The target is a C-type cytochrome from Cyanophyceae.

Target sequence: MVGVPDRALAINVPQGAELFNSNCARCHINGQNLILPDKNLQYDTLQTYQMNSVEAIAHQIRHGKNIMPAFGDQFSPEQLENIATYVLMNAQQGWNAVAQSPSP

Starting binder: QYFNFKPGELSNKEFLEKMVLILVEVGTKEEQRKSIKAMDEAAPLLMREVGYDKAFIERMKKIARKKIAQ

Here is the predicted structure of the unmutated complex.
Amino acid sequence: MVGVPDRALAINVPQGAELFNSNCARCHINGQNLILPDKNLQYDTLQTYQMNSVEAIAHQIRHGKNIMPAFGDQFSPEQLENIATYVLMNAQQGWNAVAQSPSP
Amino acid sequence: QYFNFKPGELSNKEFLEKMVLILVEVGTKEEQRKSIKAMDEAAPLLMREVGYDKAFIERMKKIARKKIAQ
Repeated sequence: MVGVPDRALAINVPQGAELFNSNCARCHINGQNLILPDKNLQYDTLQTYQMNSVEAIAHQIRHGKNIMPAFGDQFSPEQLENIATYVLMNAQQGWNAVAQSPSP
Repeated sequence: QYFNFKPGELSNKEFLEKMVLILVEVGTKEEQRKSIKAMDEAAPLLMREVGYDKAFIERMKKIARKKIAQ
């Protein structure tokens, strides 16, 4: 487990969070999927579909899948990576975004 | 095509409504039932964190319910 400096836990994770909340949370709030609930962003689901990596998540955001539209034209590759990192980190924590604030 | 919009340019309500309409067009009854349940269960969080009002959430559920009601 080498090569992850403190800053690289967040390549720019605050930007990833902002972009997720502005563009994704409307369907994916708290790691859900309001449209196709079985294709949610919970870690176990990500593992089942082998989507538990930044690269896989970024690829799906870029290209879309089924009824989820592609966001490649809306985000730079760096932004996609930041969003994907945010998603993976939250999935690893069990999607407690509401409980992450200092005031649960 | 059905996607004559840029998803990043739409408001939260506009985007969710378009996605629900697509679900009605191409989704199964089971997928629609699960979506209704998910929106119902997430409603307090959606209203608090995303800013949907209750009436909007109920409208989305009603749209999805139309196909189930055959």

All structures and binding outcomes here are computed predictions, untested by experiment.

## Mutant 1

The starting binder, our first parent sequence, receives p.Asn12Glu/p.Glu31Leu. Asn12, in helix 1, rests against target Arg26, and Glu31, in helix 2, against target Leu36. The predicted verdict is a far worse binder. No reliable bound arrangement emerges, so there are no contacts to explain why.

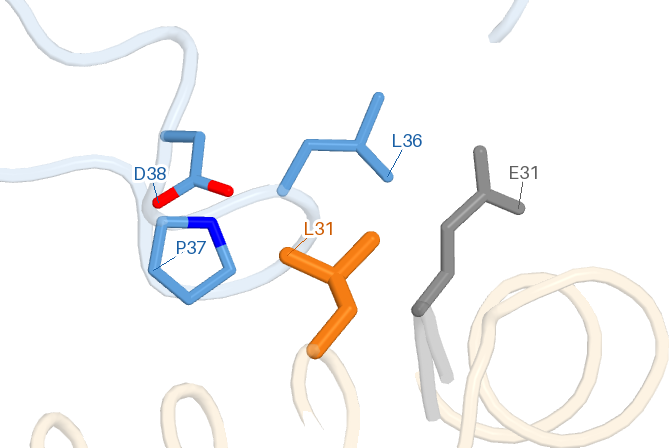
The p.Glu31Leu site near target Leu36, Pro37 and Asp38, with the old side chain gray, the new one orange and target residues blue. Throughout, dashed lines are the polar contacts of just the one model drawn; some don't hold up in repeat predictions, and the text doesn't count them.

## Mutant 2

In p.Asn12Asp/p.Ala38Leu/p.Ala42Leu, Asn12 changes along with two helix 2 alanines: Ala38 meets target Leu34 and Pro37, while Ala42 grazes target Gln32 and Leu34. Predicted binding improves, and this becomes the parent sequence.

Asp12 forms a salt bridge with target Arg26. Leu38 keeps the alanine's partners, and both leucines reach target Gln32. Charge pairing and fuller packing plausibly outweigh a lost backbone hydrogen bond from binder Leu10, though no single mutation can be credited.

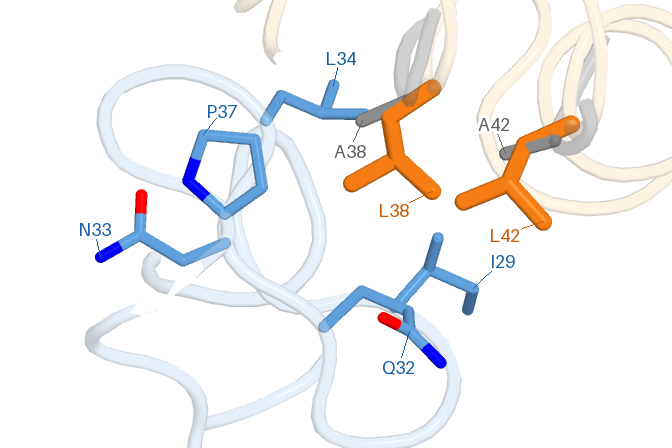
Mutations p.Ala38Leu/p.Ala42Leu beside target Gln32, Leu34 and Pro37.

## Mutant 3

Next is p.Leu38Thr/p.Tyr52Glu. Leu38 covers target Gln32, Leu34 and Pro37, while loop residue Tyr52 lies against target Arg26 and hydrogen-bonds to its backbone. With these mutations, modelled binding comes out much weaker. Thr38 no longer reaches target Gln32, and Glu52 only brushes the arginine. An opposite charge apparently does not guarantee a salt bridge.

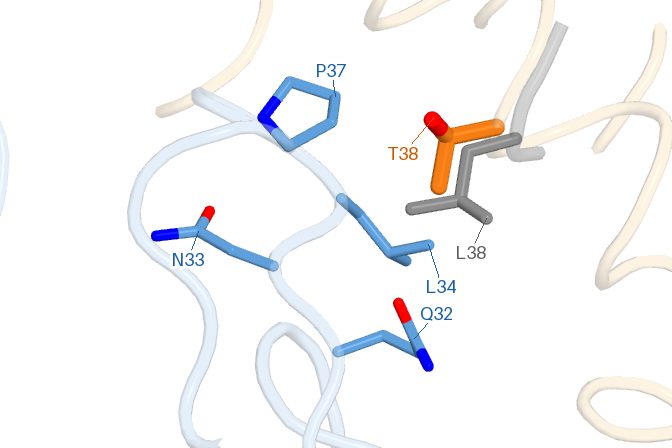
Mutation p.Leu38Thr beside target Gln32, Leu34 and Pro37.

## Mutant 4

The pair p.Phe3Glu/p.Leu10Trp alters the binder's N-terminal loop, where Phe3 sits on target Ile67 and Pro69 and Leu10 skims target Arg26. Here predicted binding suffers badly. Glu3 has no lasting partner, and Trp10 adds bulk without more contact. A carboxylate probably suits that nonpolar patch poorly, though the tryptophan may share the blame.

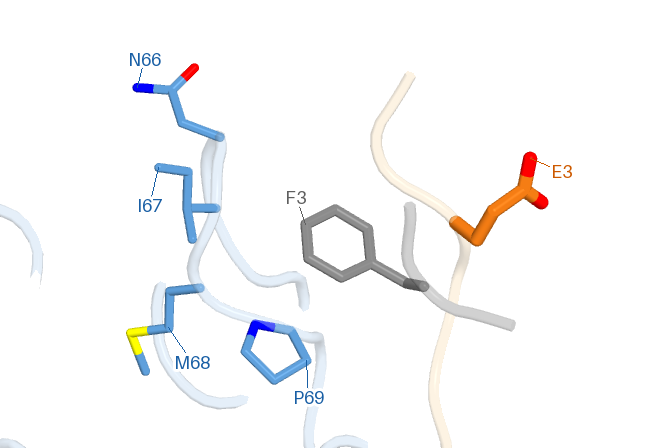
Mutation p.Phe3Glu near target Ile67 and Pro69.

## Mutant 5

In p.Leu16Lys/p.Glu31Gln, helix 1 gives up a leucine touching target Leu34, and helix 2 a glutamate touching target Leu36. One would expect this mutant to bind more weakly than the parent sequence. Lys16 loses contact and Gln31 shifts to target Pro37. Putting a charge beside a hydrophobic target residue is a likely cost.

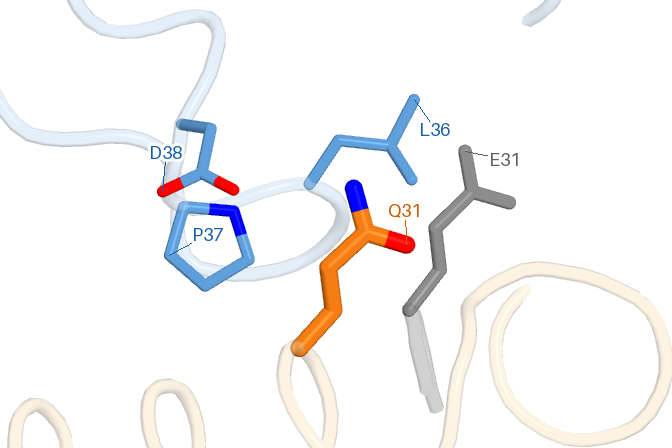
Mutation p.Glu31Gln near target Leu36, Pro37 and Asp38.

## Mutant 6

The mutations are p.Met19Ala/p.Ile68Leu. Met19, in helix 1, spans target Ile35, Ile67 and Pro69, whereas Ile68, in helix 3, lies outside the interface. The prediction is a better binder, which becomes the parent sequence.

Ala19 retains only target Ile35, Leu68 stays out of contact, and binder Phe15 trades target Cys27 for Phe71. The contacts do not readily explain the gain, although a smaller residue may let its neighbors settle differently.

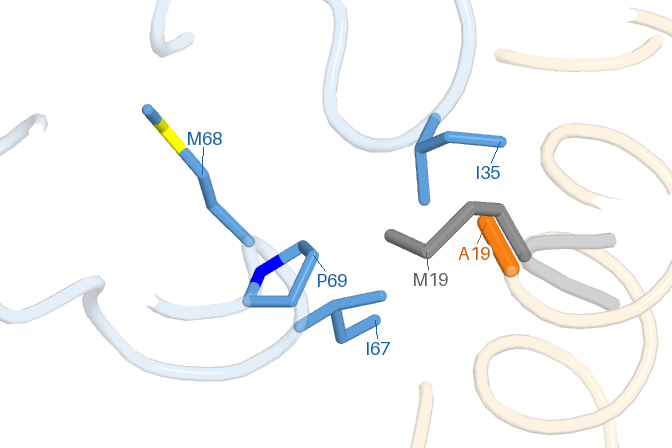
Mutation p.Met19Ala near target Ile35, Ile67 and Pro69.

## Mutant 7

With p.Phe3Asn/p.Ala64Met, the changes fall on Phe3, now touching target Pro69, and Ala64, in helix 3 away from the target. Predicted binding holds, and the parent sequence stays. Asn3 hydrogen-bonds to the backbone of target Asn66, while Met64 finds no partner. The new bond may compensate for the missing ring, or the two mutations may offset each other.

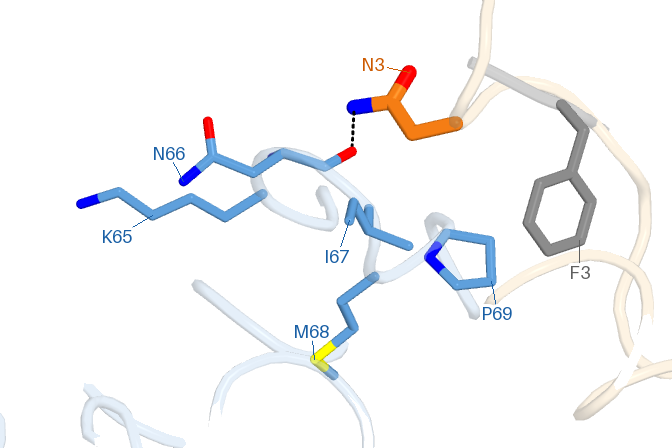
Mutation p.Phe3Asn near target Asn66 and Pro69.

## Mutant 8

Neither residue replaced in p.Leu21Lys/p.Ile63Ser, in helices 1 and 3 respectively, keeps contact with the target. Computed binding comes out far weaker than for the parent sequence. The replacements also stay off the target, yet binder Asp12 and Phe15 lose some packing. The original hydrophobic residues may support the fold that positions the binding face.

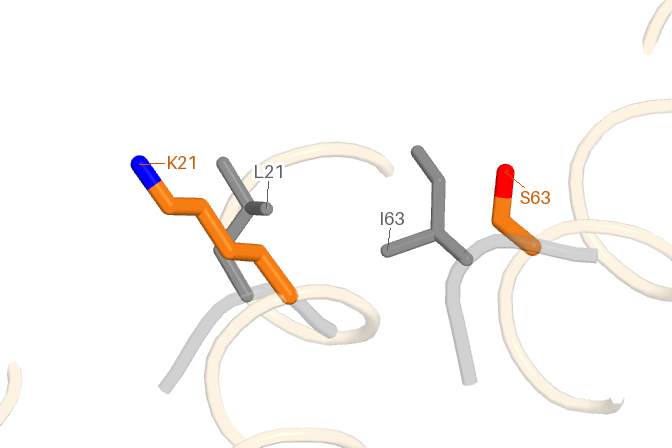
Mutations p.Leu21Lys/p.Ile63Ser, with no target residue near enough to draw.

## Mutant 9

In p.Tyr2Pro/p.Asp12Asn, loop residue Tyr2 starts out against target Asn66 and Ile67, and Asp12 is paired with target Arg26. Binding is predicted to suffer. Pro2 makes only glancing contact, and Asn12 offers a neutral hydrogen bond in place of the salt bridge. Either loss could matter.

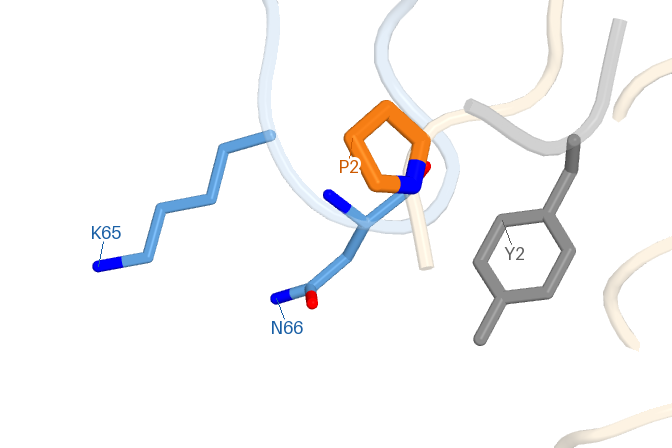
Mutation p.Tyr2Pro near target Lys65 and Asn66, with the old binder laid onto the new pose.

## Mutant 10

The pair p.Phe5Thr/p.Leu23Gln replaces loop residue Phe5, lying on target Pro69 and Phe71, and helix 1 residue Leu23, lying on target Ile35 and Ile67. One would expect much weaker binding. Thr5 disengages, and Gln23 hydrogen-bonds to the backbone of target Ile35 but loses target Ile67. That bond seems poor compensation for the lost hydrophobic cover.

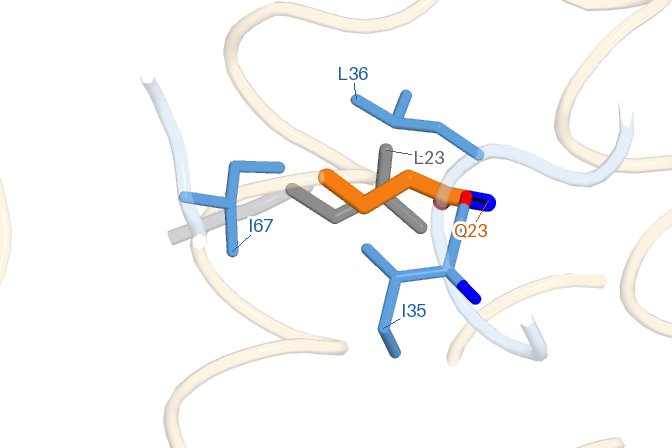
Mutation p.Leu23Gln near target Ile35 and Ile67.

## Mutant 11

In p.Phe5Val/p.Tyr52Phe, both replacements are nonpolar. Phe5 contacts target Pro69 and Phe71, and Tyr52 hydrogen-bonds to the backbone of target Arg26. This is probably a far worse binder, by prediction. Val5 disengages as threonine did, suggesting that the position needs reach. Phe52, lacking the hydroxyl, loses the hydrogen bond and scarcely meets the arginine.

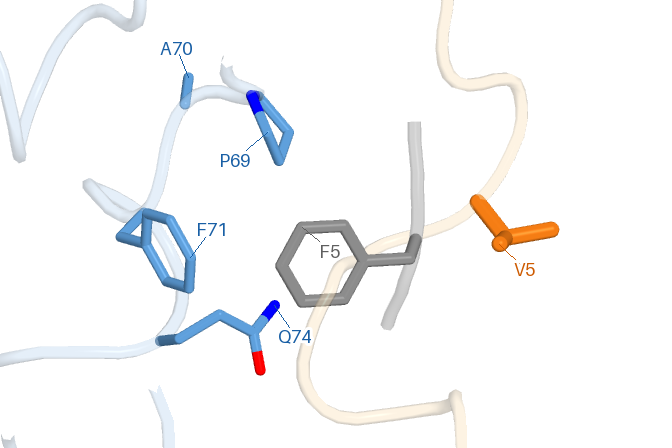
Mutation p.Phe5Val near target Pro69 and Phe71.

## Mutant 12

Three mutations combine in p.Phe3Asn/p.Arg48Lys/p.Val50Leu. Phe3 touches target Pro69; in helix 2, Arg48 has no steady partner and Val50 meets target Ala25 and Ile29. Modelled binding worsens. Leu50 adds target Arg26 and Lys48 stays free, but Asn3 makes no hydrogen bond this time and binder Tyr2 loses target Ile67. A loosened N-terminal loop may be responsible.

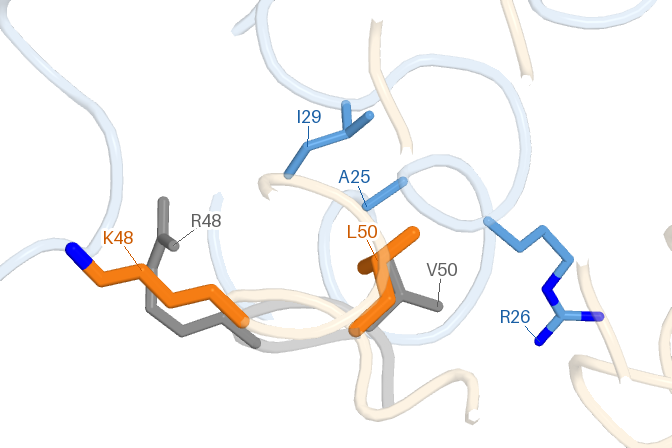
Mutations p.Arg48Lys/p.Val50Leu near target Ala25, Arg26 and Ile29.

## Mutant 13

Consider p.Leu16Asp/p.Leu23Gln/p.Glu49Tyr. Leu16 lightly touches target residues including Leu34 and Ile35, Leu23 covers target Ile35 and Ile67, and Glu49, in helix 2, meets target Ile29. Predicted binding comes out far weaker, with no dependable pose to inspect. Polar replacements at 16 and 23 appeared in earlier setbacks too, suggesting that this face should stay nonpolar.

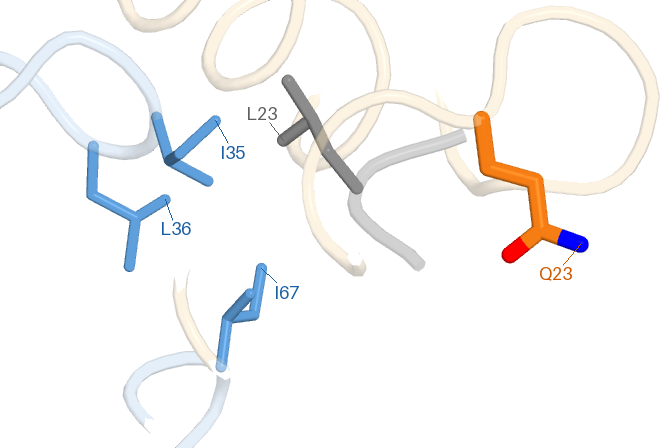
Mutation p.Leu23Gln near target Ile35 and Ile67, with the mutant laid onto the earlier design's pose.

## Mutant 14

In p.Phe3Asn/p.Asp12Asn/p.Ala19Met, two starting residues return. Beforehand, Phe3 touches target Pro69, Asp12 pairs with target Arg26, and Ala19 meets target Ile35. Computed binding suffers. Asn3 bonds to the backbone of target Asn66 and Met19 regains target Ile67 and Pro69, but Asn12 cannot form the salt bridge. The added contacts apparently do not repay that loss.

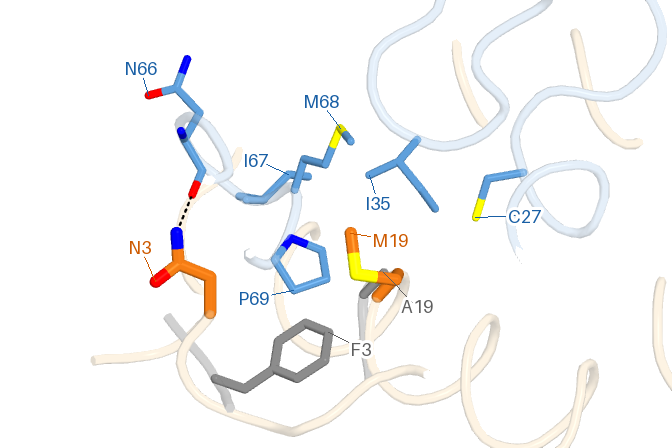
Mutations p.Phe3Asn/p.Ala19Met near target Ile35, Asn66, Ile67 and Pro69.

## Mutant 15

The pair p.Val50Leu/p.Ala64Met changes Val50, against target Ala25 and Ile29, and the noncontacting Ala64. One would expect this mutant to bind more tightly, and it becomes the parent sequence.

The longer Leu50 also reaches target Arg26, binder Leu16 gains target Ile35, and Met64 remains off the interface. Fuller packing is a plausible reason. Both mutations appeared earlier without a gain, each alongside p.Phe3Asn, which may have masked their effect.

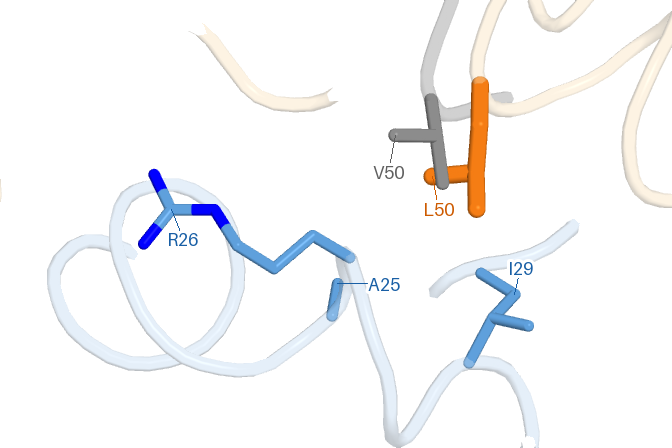
Mutation p.Val50Leu beside target Ala25, Arg26 and Ile29.

## Mutant 16

All of p.Lys34Asn/p.Leu45Gln/p.Glu49Pro falls in helix 2. Lys34 touches target Pro37 and forms a salt bridge with target Asp38, Leu45 meets target Ile29 and Asn30, and Glu49 meets target Ile29. The predicted result is a worse binder. Asn34 keeps only the proline contact, while Gln45 and Pro49 disengage. Lost charge pairing, lost packing and helix disruption by proline could all contribute.

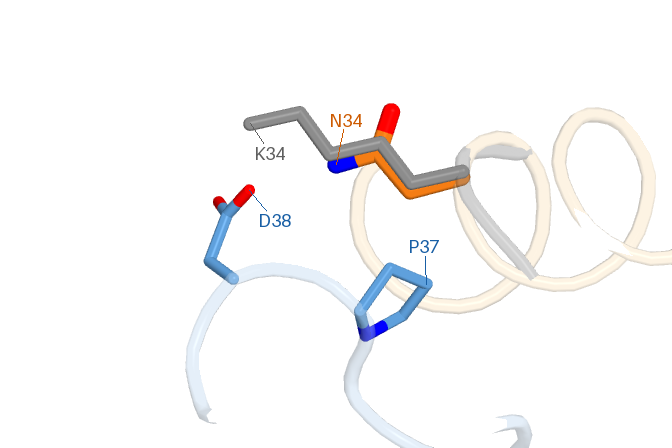
Mutation p.Lys34Asn near target Pro37 and Asp38.

## Mutant 17

In p.Phe15Val/p.Leu46Met, Phe15 of helix 1 begins against target Arg26 and Pro69, and Leu46 of helix 2 against target Leu34. Predicted binding holds, leaving the parent sequence in place. Val15 keeps only the arginine, and Met46 preserves the leucine's contact. New hydrogen bonds from binder Tyr2 and Asn4 to the target backbone may offset the missing ring.

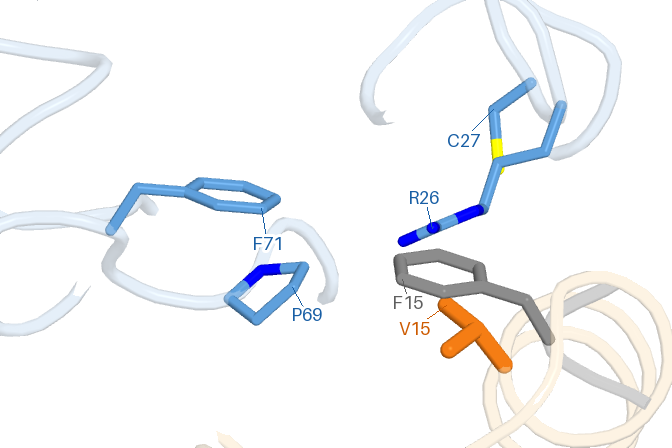
Mutation p.Phe15Val near target Arg26 and Pro69.

## Mutant 18

The mutations p.Asp12Thr/p.Leu23Ala replace the charged partner of target Arg26 and the leucine covering target Ile35 and Ile67. Modelled binding comes out weaker. Thr12 touches the arginine without a salt bridge, and Ala23 hardly reaches either isoleucine. Position 23 seems to need size as well as nonpolar character, though the two effects cannot be separated.

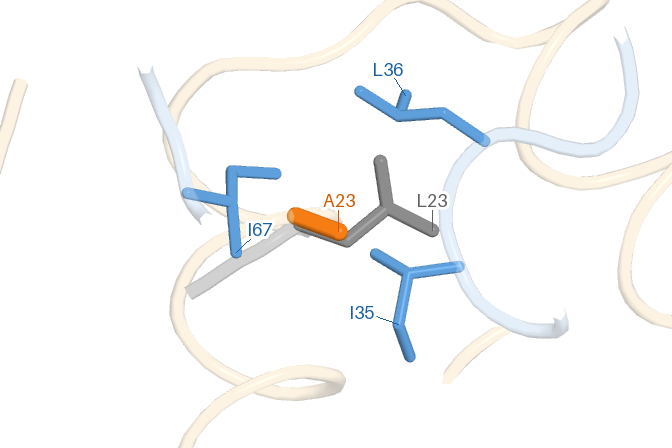
Mutation p.Leu23Ala near target Ile35 and Ile67.

## Mutant 19

In p.Asp12Gln/p.Lys34Leu, the outgoing residues pair with target Arg26 and Asp38, respectively. Predicted binding suffers severely. Gln12 still touches target Arg26 and Leu34 of the binder touches target Pro37, but both salt bridges vanish. Packing alone apparently cannot replace them.

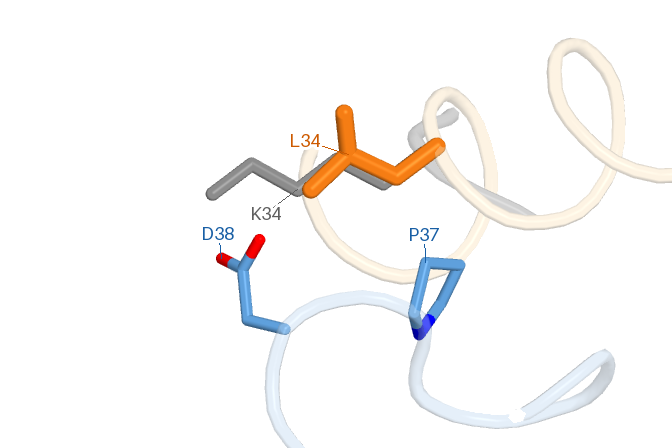
Mutation p.Lys34Leu near target Pro37 and Asp38.

## The resulting design

The best design is mutant 15: QYFNFKPGELSDKEFLEKAVLILVEVGTKEEQRKSIKLMDELAPLLMRELGYDKAFIERMKKIMRKKLAQ

It carries p.Asn12Asp/p.Met19Ala/p.Ala38Leu/p.Ala42Leu/p.Val50Leu/p.Ala64Met/p.Ile68Leu. Its interface is confidently modelled, and it is predicted to bind far better than the starting binder.

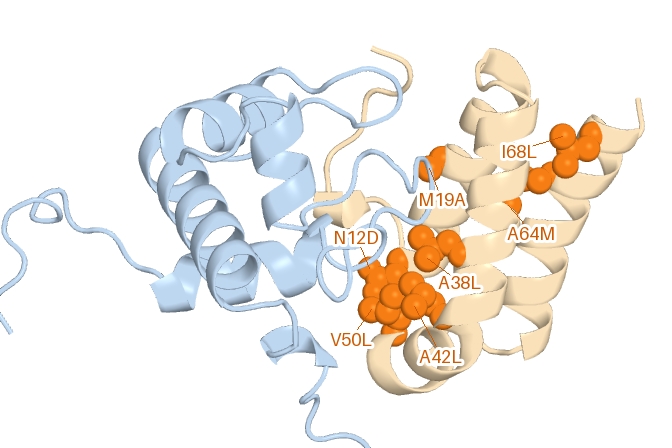
The final complex, with the target pale blue, the binder pale orange and side chains differing from the start as orange spheres.

## What the target wants

Since mutations always came in groups, individual preferences are inferences. The predictions favor a largely hydrophobic face with two salt bridges: binder Asp12 to target Arg26, and binder Lys34 to target Asp38. Binder Tyr52 adds a hydrogen bond to the backbone of target Arg26.

They favor leucines at binder positions 16, 23 and 38 over target Leu34, Ile35, Pro37 and Ile67, and at 42, 45 and 50 along the target stretch from Ala25 to Gln32. Aromatics at binder positions 2, 3 and 5 cover target Asn66 to Pro69, although asparagine at 3 is tolerated in one combination. Bigger is not always preferred: alanine suits binder position 19, and valine at 15 is tolerated alongside methionine at 46.

The predictions argue against neutralizing either salt bridge, removing the Tyr52 hydroxyl, shrinking binder residues 5 or 23, and putting polar side chains at 16, 23 or 38. Even away from the target, binder Leu21 and Ile63 are best kept hydrophobic.